Scientist: A tryptophan sits in a short helix at this site on the Thoeris anti-defense 2-like domain-containing protein, and an 87-residue minibinder lies against it.

The target: MRFGEALDDVFKYGHTMRRECWNNTLHVGYRLPDGRSEITTGYFYVKCDDVTAPYIPDALDMTAHDWVVDE

The starting binder: GSSRILHVLLRFREGGREVEIELDVNLDSLEVRAVVRTPEGVTVTSFTASSFTEMRMRILQIIKREFKGKASVFLNSESITIIIEPV

Predicted complex (target, then binder):
């Protein structure tokens, strides 16, 4: 599926999304603020095994058609 | 096209343990070579990423194996920025 379709599903249903071409346990999800940090809004994150970071899409991700949503 | 290889050196000490991480990052081919030097020895890792997102996260993973403090990696087709904050 396209980036926007996957992103909408993740935001609405709390699923995760990944590129089929990614070679590890890499995925993108959405997280609500938990009151423990300076972040006061929801945000998209990217996770690889035990490492998590804010998701920063690039043009290759945004134009890709190989997105898959996982429940 | 031209090959653009960026050389990055990280050096830090945690609990008296000195670590050096040397990265050679090719932003055109998405190839990375990492040399991790610790008191226990030297580890060399090479990989080719399928995207800048994968490259970013694999580099962060390499750093977090050796470093307990806060680390951030920002990456695009033109640059890489790595921020290290000791605990």

What are we looking at?

Colleague: Structures and binding effects that are all computed, with no binder made or tested. The binder's first helix and the preceding loop span the site, from the target's W22 and D61 to a strand surface around its V46 and V51. The starting binder is our first template.

Scientist: Take L60Y/F74H. The binder's L60 rests on target V51, and its F74 on target I56. What happens?

Colleague: The mutant is predicted to bind worse, so the template stays. The tyrosine also reaches target A53, but the histidine hardly meets I56. Both mutations add polarity at nonpolar contacts, which may be the cost.

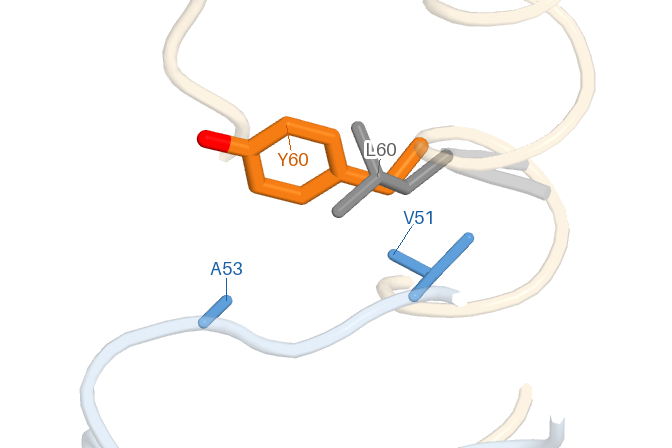
L60Y beside target V51 and A53, with the old side chain gray, the new one orange and target residues blue. Throughout, dashed lines are the polar contacts of just the one model drawn; the text follows the consensus of the predictions, so the two can differ.

Scientist: And F52Y/T53S? F52 lies against target D58 and L60, while T53 touches target W22 and hydrogen-bonds to D61.

Colleague: Predicted affinity increases, and this becomes the template. Y52 keeps those neighbors, and both new residues make backbone-mediated hydrogen bonds with target D58. The binder's loop changes partners too: S50 now bonds to target W22, and S51 to target D61. The smaller serine may allow this rearrangement, though the two mutations aren't separated.

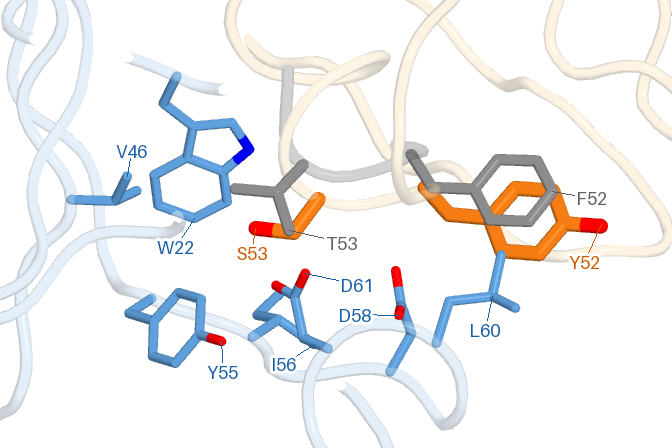
T53S and F52Y with target W22, D58, L60 and D61.

Scientist: What about Y52F/E54Y/M57Y? Y52 sits at target D58 and L60, E54 bonds to target W22 and touches L26, and M57 covers target L26, V46, V51 and A53.

Colleague: It is a far poorer predicted binder, with no reliable placement on the target. Two new aromatic rings might crowd the interface, but I can't assign blame.

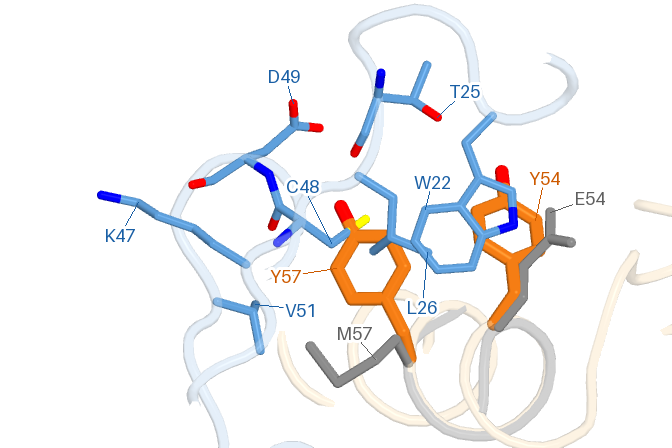
M57Y and E54Y, overlaid on the template's pose, near target W22, L26, C48 and V51.

Scientist: Next is S46R/S53V/Q61V. The binder's S46 has no steady partner, S53 bonds with target D58, and Q61 touches target C48 and bonds to D49.

Colleague: That one is inferior by the score. R46 finds no partner either. V53 adds contact with target V46 and Y55, and V61 trades the hydrogen bond for target V51. The binder's L30 loses touch with target L60, so the fit may shift, but these contacts don't identify a culprit.

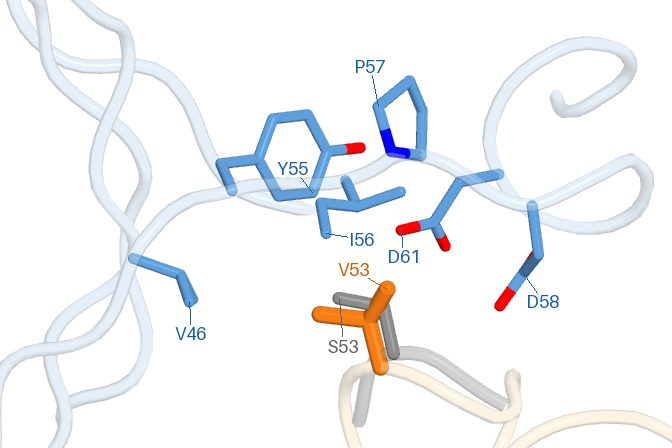
S53V among target V46, Y55 and D58.

Scientist: How does L30I/R58N/K64L fare? In the template, L30 touches target L60, R58 hydrogen-bonds to target T25, and K64 leans on target V51.

Colleague: Predicted affinity decreases sharply, and no trustworthy pose emerges. Asparagine may be too short to replace arginine's bond to T25, although the other mutations could matter as much.

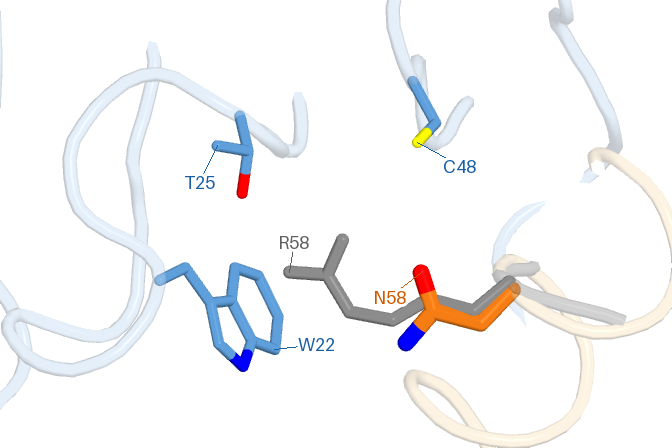
R58N, overlaid on the template's pose, near target W22, T25 and C48.

Scientist: Consider R56Y alone. The arginine bonds to the backbone of target P54 and lies along I56.

Colleague: It is predicted to impair binding severely. Tyrosine keeps the P54 bond but contacts target A53 instead of I56, and the binder's L30 and Y52 both lose target L60. I infer that arginine's long, flexible chain fits here in a way a rigid ring cannot.

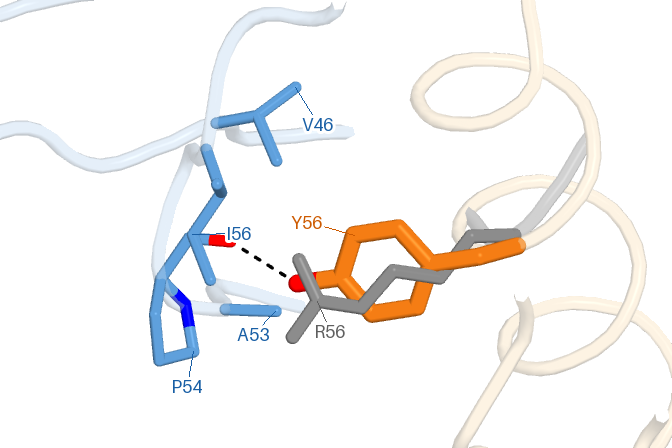
R56Y with target A53, P54 and I56.

Scientist: Then E54K/L60N/Q61K? E54 meets target W22 and L26, the binder's L60 meets target V51, and Q61 meets target C48 and D49.

Colleague: The mutant is predicted to bind much worse, and its position is uncertain. Lysine cannot accept a hydrogen bond from tryptophan as glutamate can, and asparagine is a poor match for valine. Either could contribute.

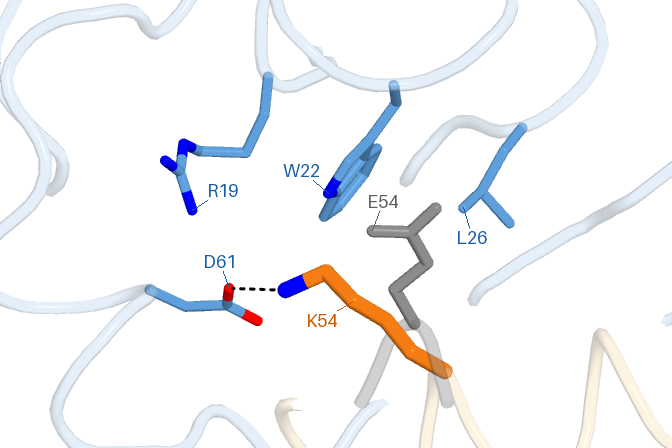
E54K near target R19, W22, L26 and D61.

Scientist: Y52F/S53T/R58M restores two starting residues and changes a third. Y52 and S53 bond with target D58, and R58 with target T25. The result?

Colleague: A poorer predicted binder, so we keep the template. The D58 bonds go, T53 takes target D61 back from the binder's S51, and M58 has no steady partner. The loop largely resumes its starting contacts, suggesting that positions 52 and 53 together govern its arrangement.

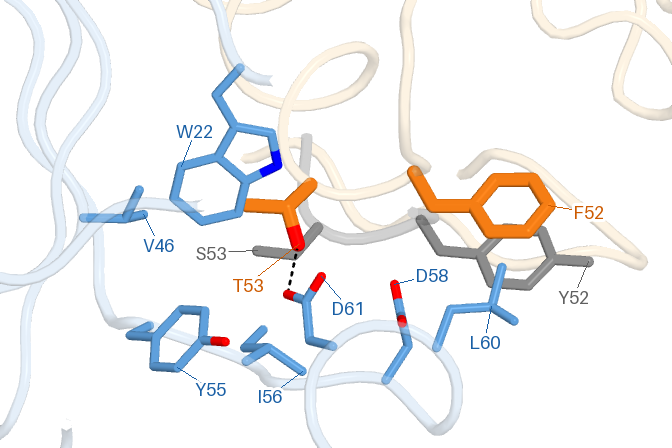
S53T and Y52F with target W22, D58, L60 and D61.

Scientist: What of S50Y/Y52K/R56W? S50 bonds to target W22, Y52 sits at target D58 and L60, and R56 spans target P54 and I56.

Colleague: It is far inferior by the score, with no dependable pose to inspect. A ring at 56 was already costly alone, so the tryptophan is one suspect.

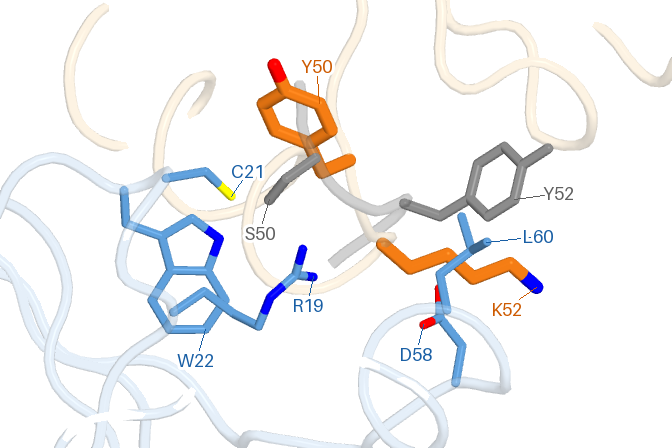
S50Y and Y52K near target C21, W22, D58 and L60.

Scientist: Now Q61V by itself, replacing the glutamine that touches target C48 and bonds to D49?

Colleague: This is predicted to improve binding, and we carry it forward. Valine nestles against target C48 and V51, while the binder's R65 forms a salt bridge with D49. Nonpolar contact plus a new partner for the aspartate plausibly outweighs the lost bonds, including the one between S53 and target D58. It also points to S46R or S53V as the trouble in the earlier triple mutant.

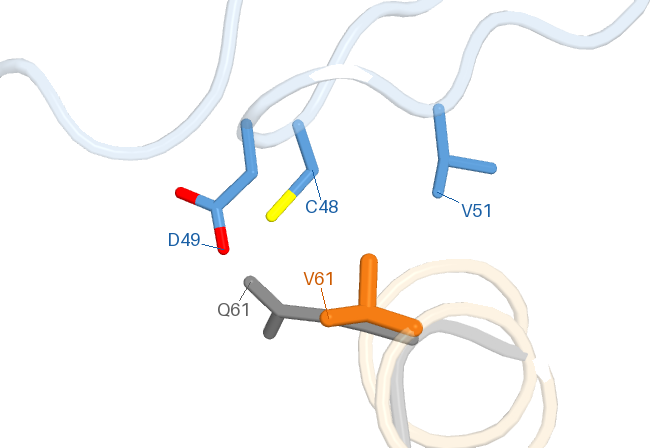
Q61V with target C48, D49 and V51.

Scientist: S50A removes the hydroxyl from a residue that bonds to target W22. What does that do?

Colleague: Predicted affinity is essentially unchanged, and the template keeps serine. Alanine only grazes target R19, C21, W22 and L60, while the binder's S53 regains its bond with target D58. The S50 bond seems dispensable, or else compensated.

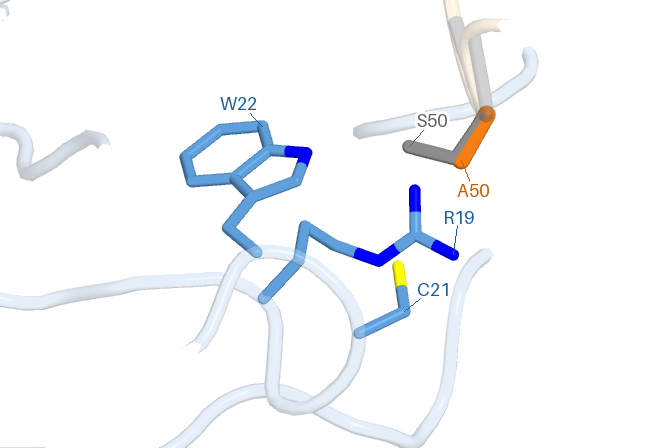
S50A near target R19, C21 and W22.

Scientist: And L6R/M57I/I80V? L6 and I80 have no steady target contact, whereas M57 touches target V46, K47, V51 and A53.

Colleague: The mutant is a better predicted binder and becomes the template. R6 and V80 make no steady contact either, and I57 retains only target V46. Binder L30 also loses target L60, and E54 loses target L26. The contacts don't explain the gain, and no single mutation can take the credit.

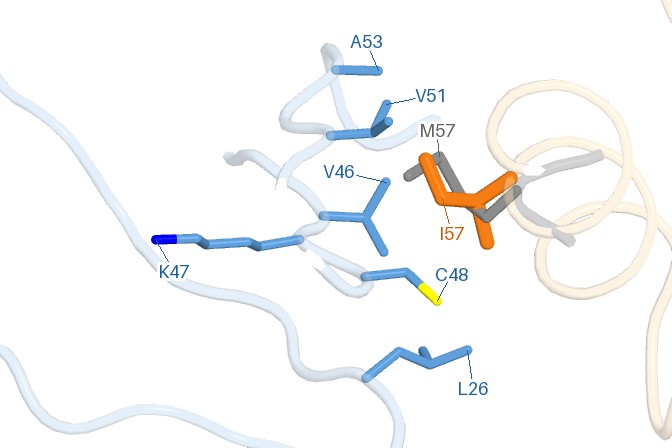
M57I near target V46, K47, V51 and A53.

Scientist: Take S50N/R56K. S50 now bonds to target R19 and W22, and R56 still engages target P54 and I56.

Colleague: Predicted affinity decreases. N50 touches target C21 without those bonds, and K56 merely brushes target A53, P54 and I56. Since alanine was tolerated at 50, I suspect the lysine: positive charge alone may not replace arginine's reach and hydrogen bonding.

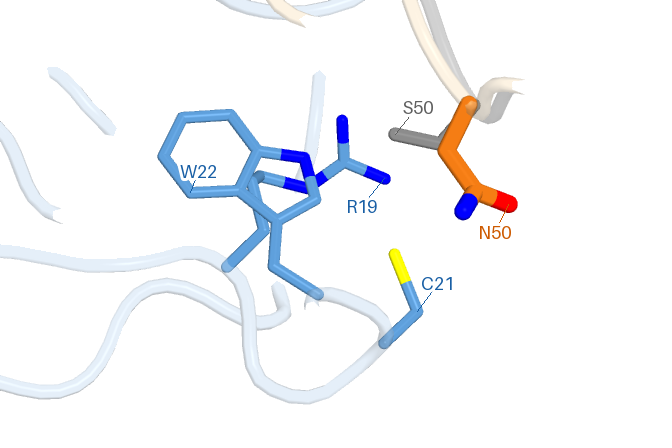
S50N near target R19, C21 and W22.

Scientist: What about Y52H/E54Y? Y52 lies on target D58 and L60, and E54 both touches and bonds to target W22.

Colleague: It is predicted to bind far worse, and cannot be placed with confidence. Both mutants containing E54Y behave this way, hinting that a ring fits badly beside W22, though neither isolates it.

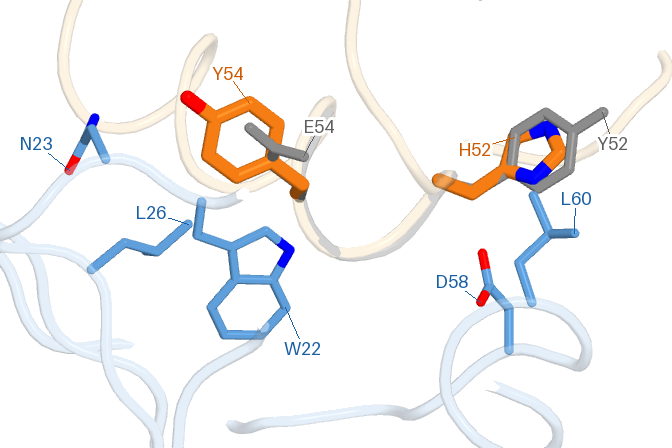
E54Y and Y52H near target W22, L26, D58 and L60.

Scientist: R58Q changes only the arginine that bonds to target T25. How does it compare?

Colleague: It is a much poorer predicted binder. Glutamine loses that bond and only skims target N23, L26 and C48. Arginine's length and charged tip probably matter, which fits the losses in the mutants carrying asparagine or methionine here.

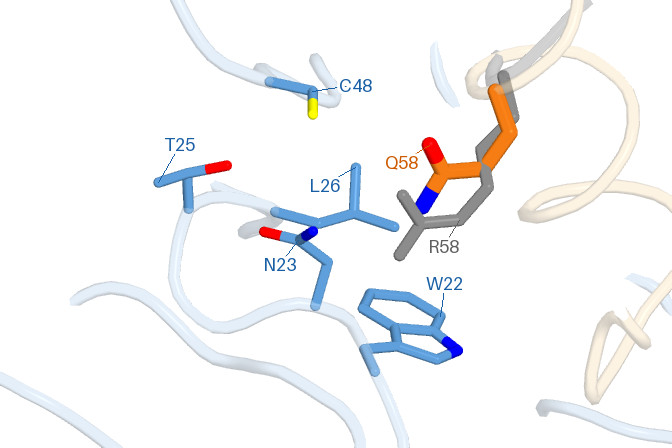
R58Q near target N23, T25, L26 and C48.

Scientist: And S53I? In this template, the serine bonds to the backbone of target I56.

Colleague: Predicted affinity decreases greatly. Isoleucine contacts target V46, Y55 and I56 and makes a backbone bond with D58, but the binder's S50 loses its bond to target W22, Y52 eases off target D58, and R56 leaves target I56. A branched side chain probably displaces its neighbors, consistent with the poorer showing of designs with valine or threonine here.

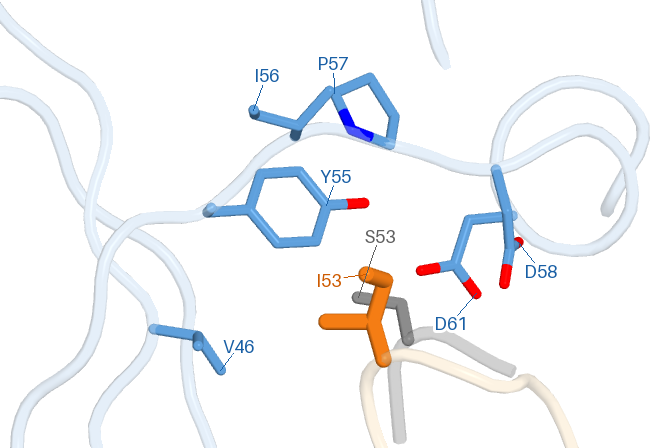
S53I among target V46, Y55, I56 and D58.

Scientist: Then S50T/Y52W/K64N? S50 bonds to target R19 and W22, Y52 sits at target D58 and L60, and K64 rests on target V51.

Colleague: This is predicted to impair binding heavily, leaving no credible pose. Tryptophan may be too large at 52, or asparagine too short at 64, but I can't tell which.

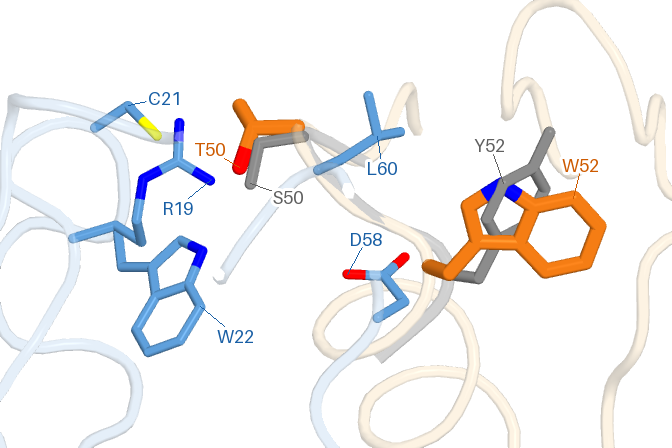
S50T and Y52W, overlaid on the template's pose, near target R19, W22, D58 and L60.

Scientist: What happens with S51A/I57A? S51 bonds to target D61, and I57 touches target V46.

Colleague: The mutant is far inferior by the score, and its placement is unreliable. Alanine supplies neither the hydroxyl nor the nonpolar bulk, and either loss could be responsible.

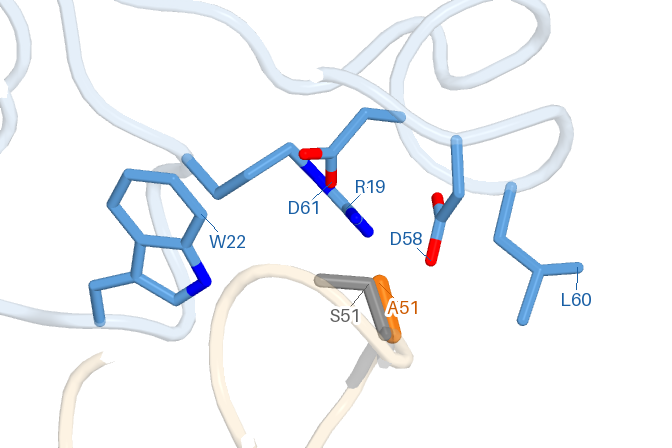
S51A near target W22, D58 and D61.

Scientist: Which design comes out best overall?

Colleague: The one carrying L6R/F52Y/T53S/M57I/Q61V/I80V. It is predicted to bind far better than the start, with a confidently modelled interface.

Its sequence: GSSRIRHVLLRFREGGREVEIELDVNLDSLEVRAVVRTPEGVTVTSFTASSYSEMRIRILVIIKREFKGKASVFLNSESVTIIIEPV

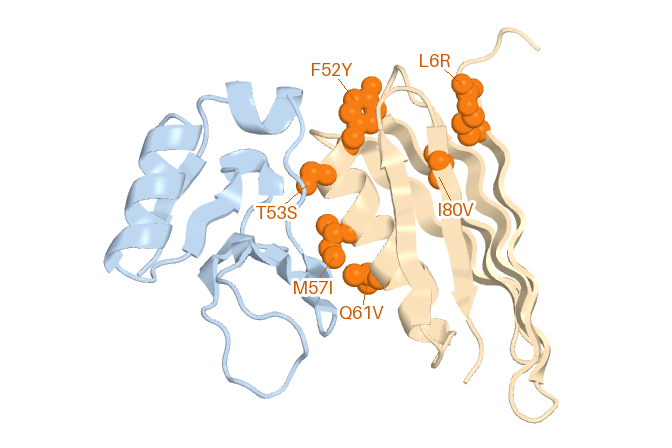
The final complex, with the target pale blue, the binder pale orange and side chains that differ from the start as orange spheres.

Scientist: So what does this target want from a binder?

Colleague: The predictions favor one helix carrying both polar and nonpolar contacts. Single mutations give the clearest evidence: a small serine at binder position 53, arginine at 56 for target P54 and I56, arginine at 58 for target T25, and valine at 61 against target C48 and V51, with the binder's R65 pairing with target D49.

Combined mutations suggest, less firmly, serine at 51 for target D61, tyrosine at 52 over target D58 and L60, glutamate at 54 for target W22, isoleucine at 57 on target V46, and leucine at 60 and lysine at 64 along target V51. Position 50 accepts serine or alanine.

The predictions disfavor branched bulk at 53, a ring at 56, shorter replacements for the arginines and, tentatively, a ring at 54. Extra nonpolar contact seems unhelpful when it disturbs the neighboring interactions.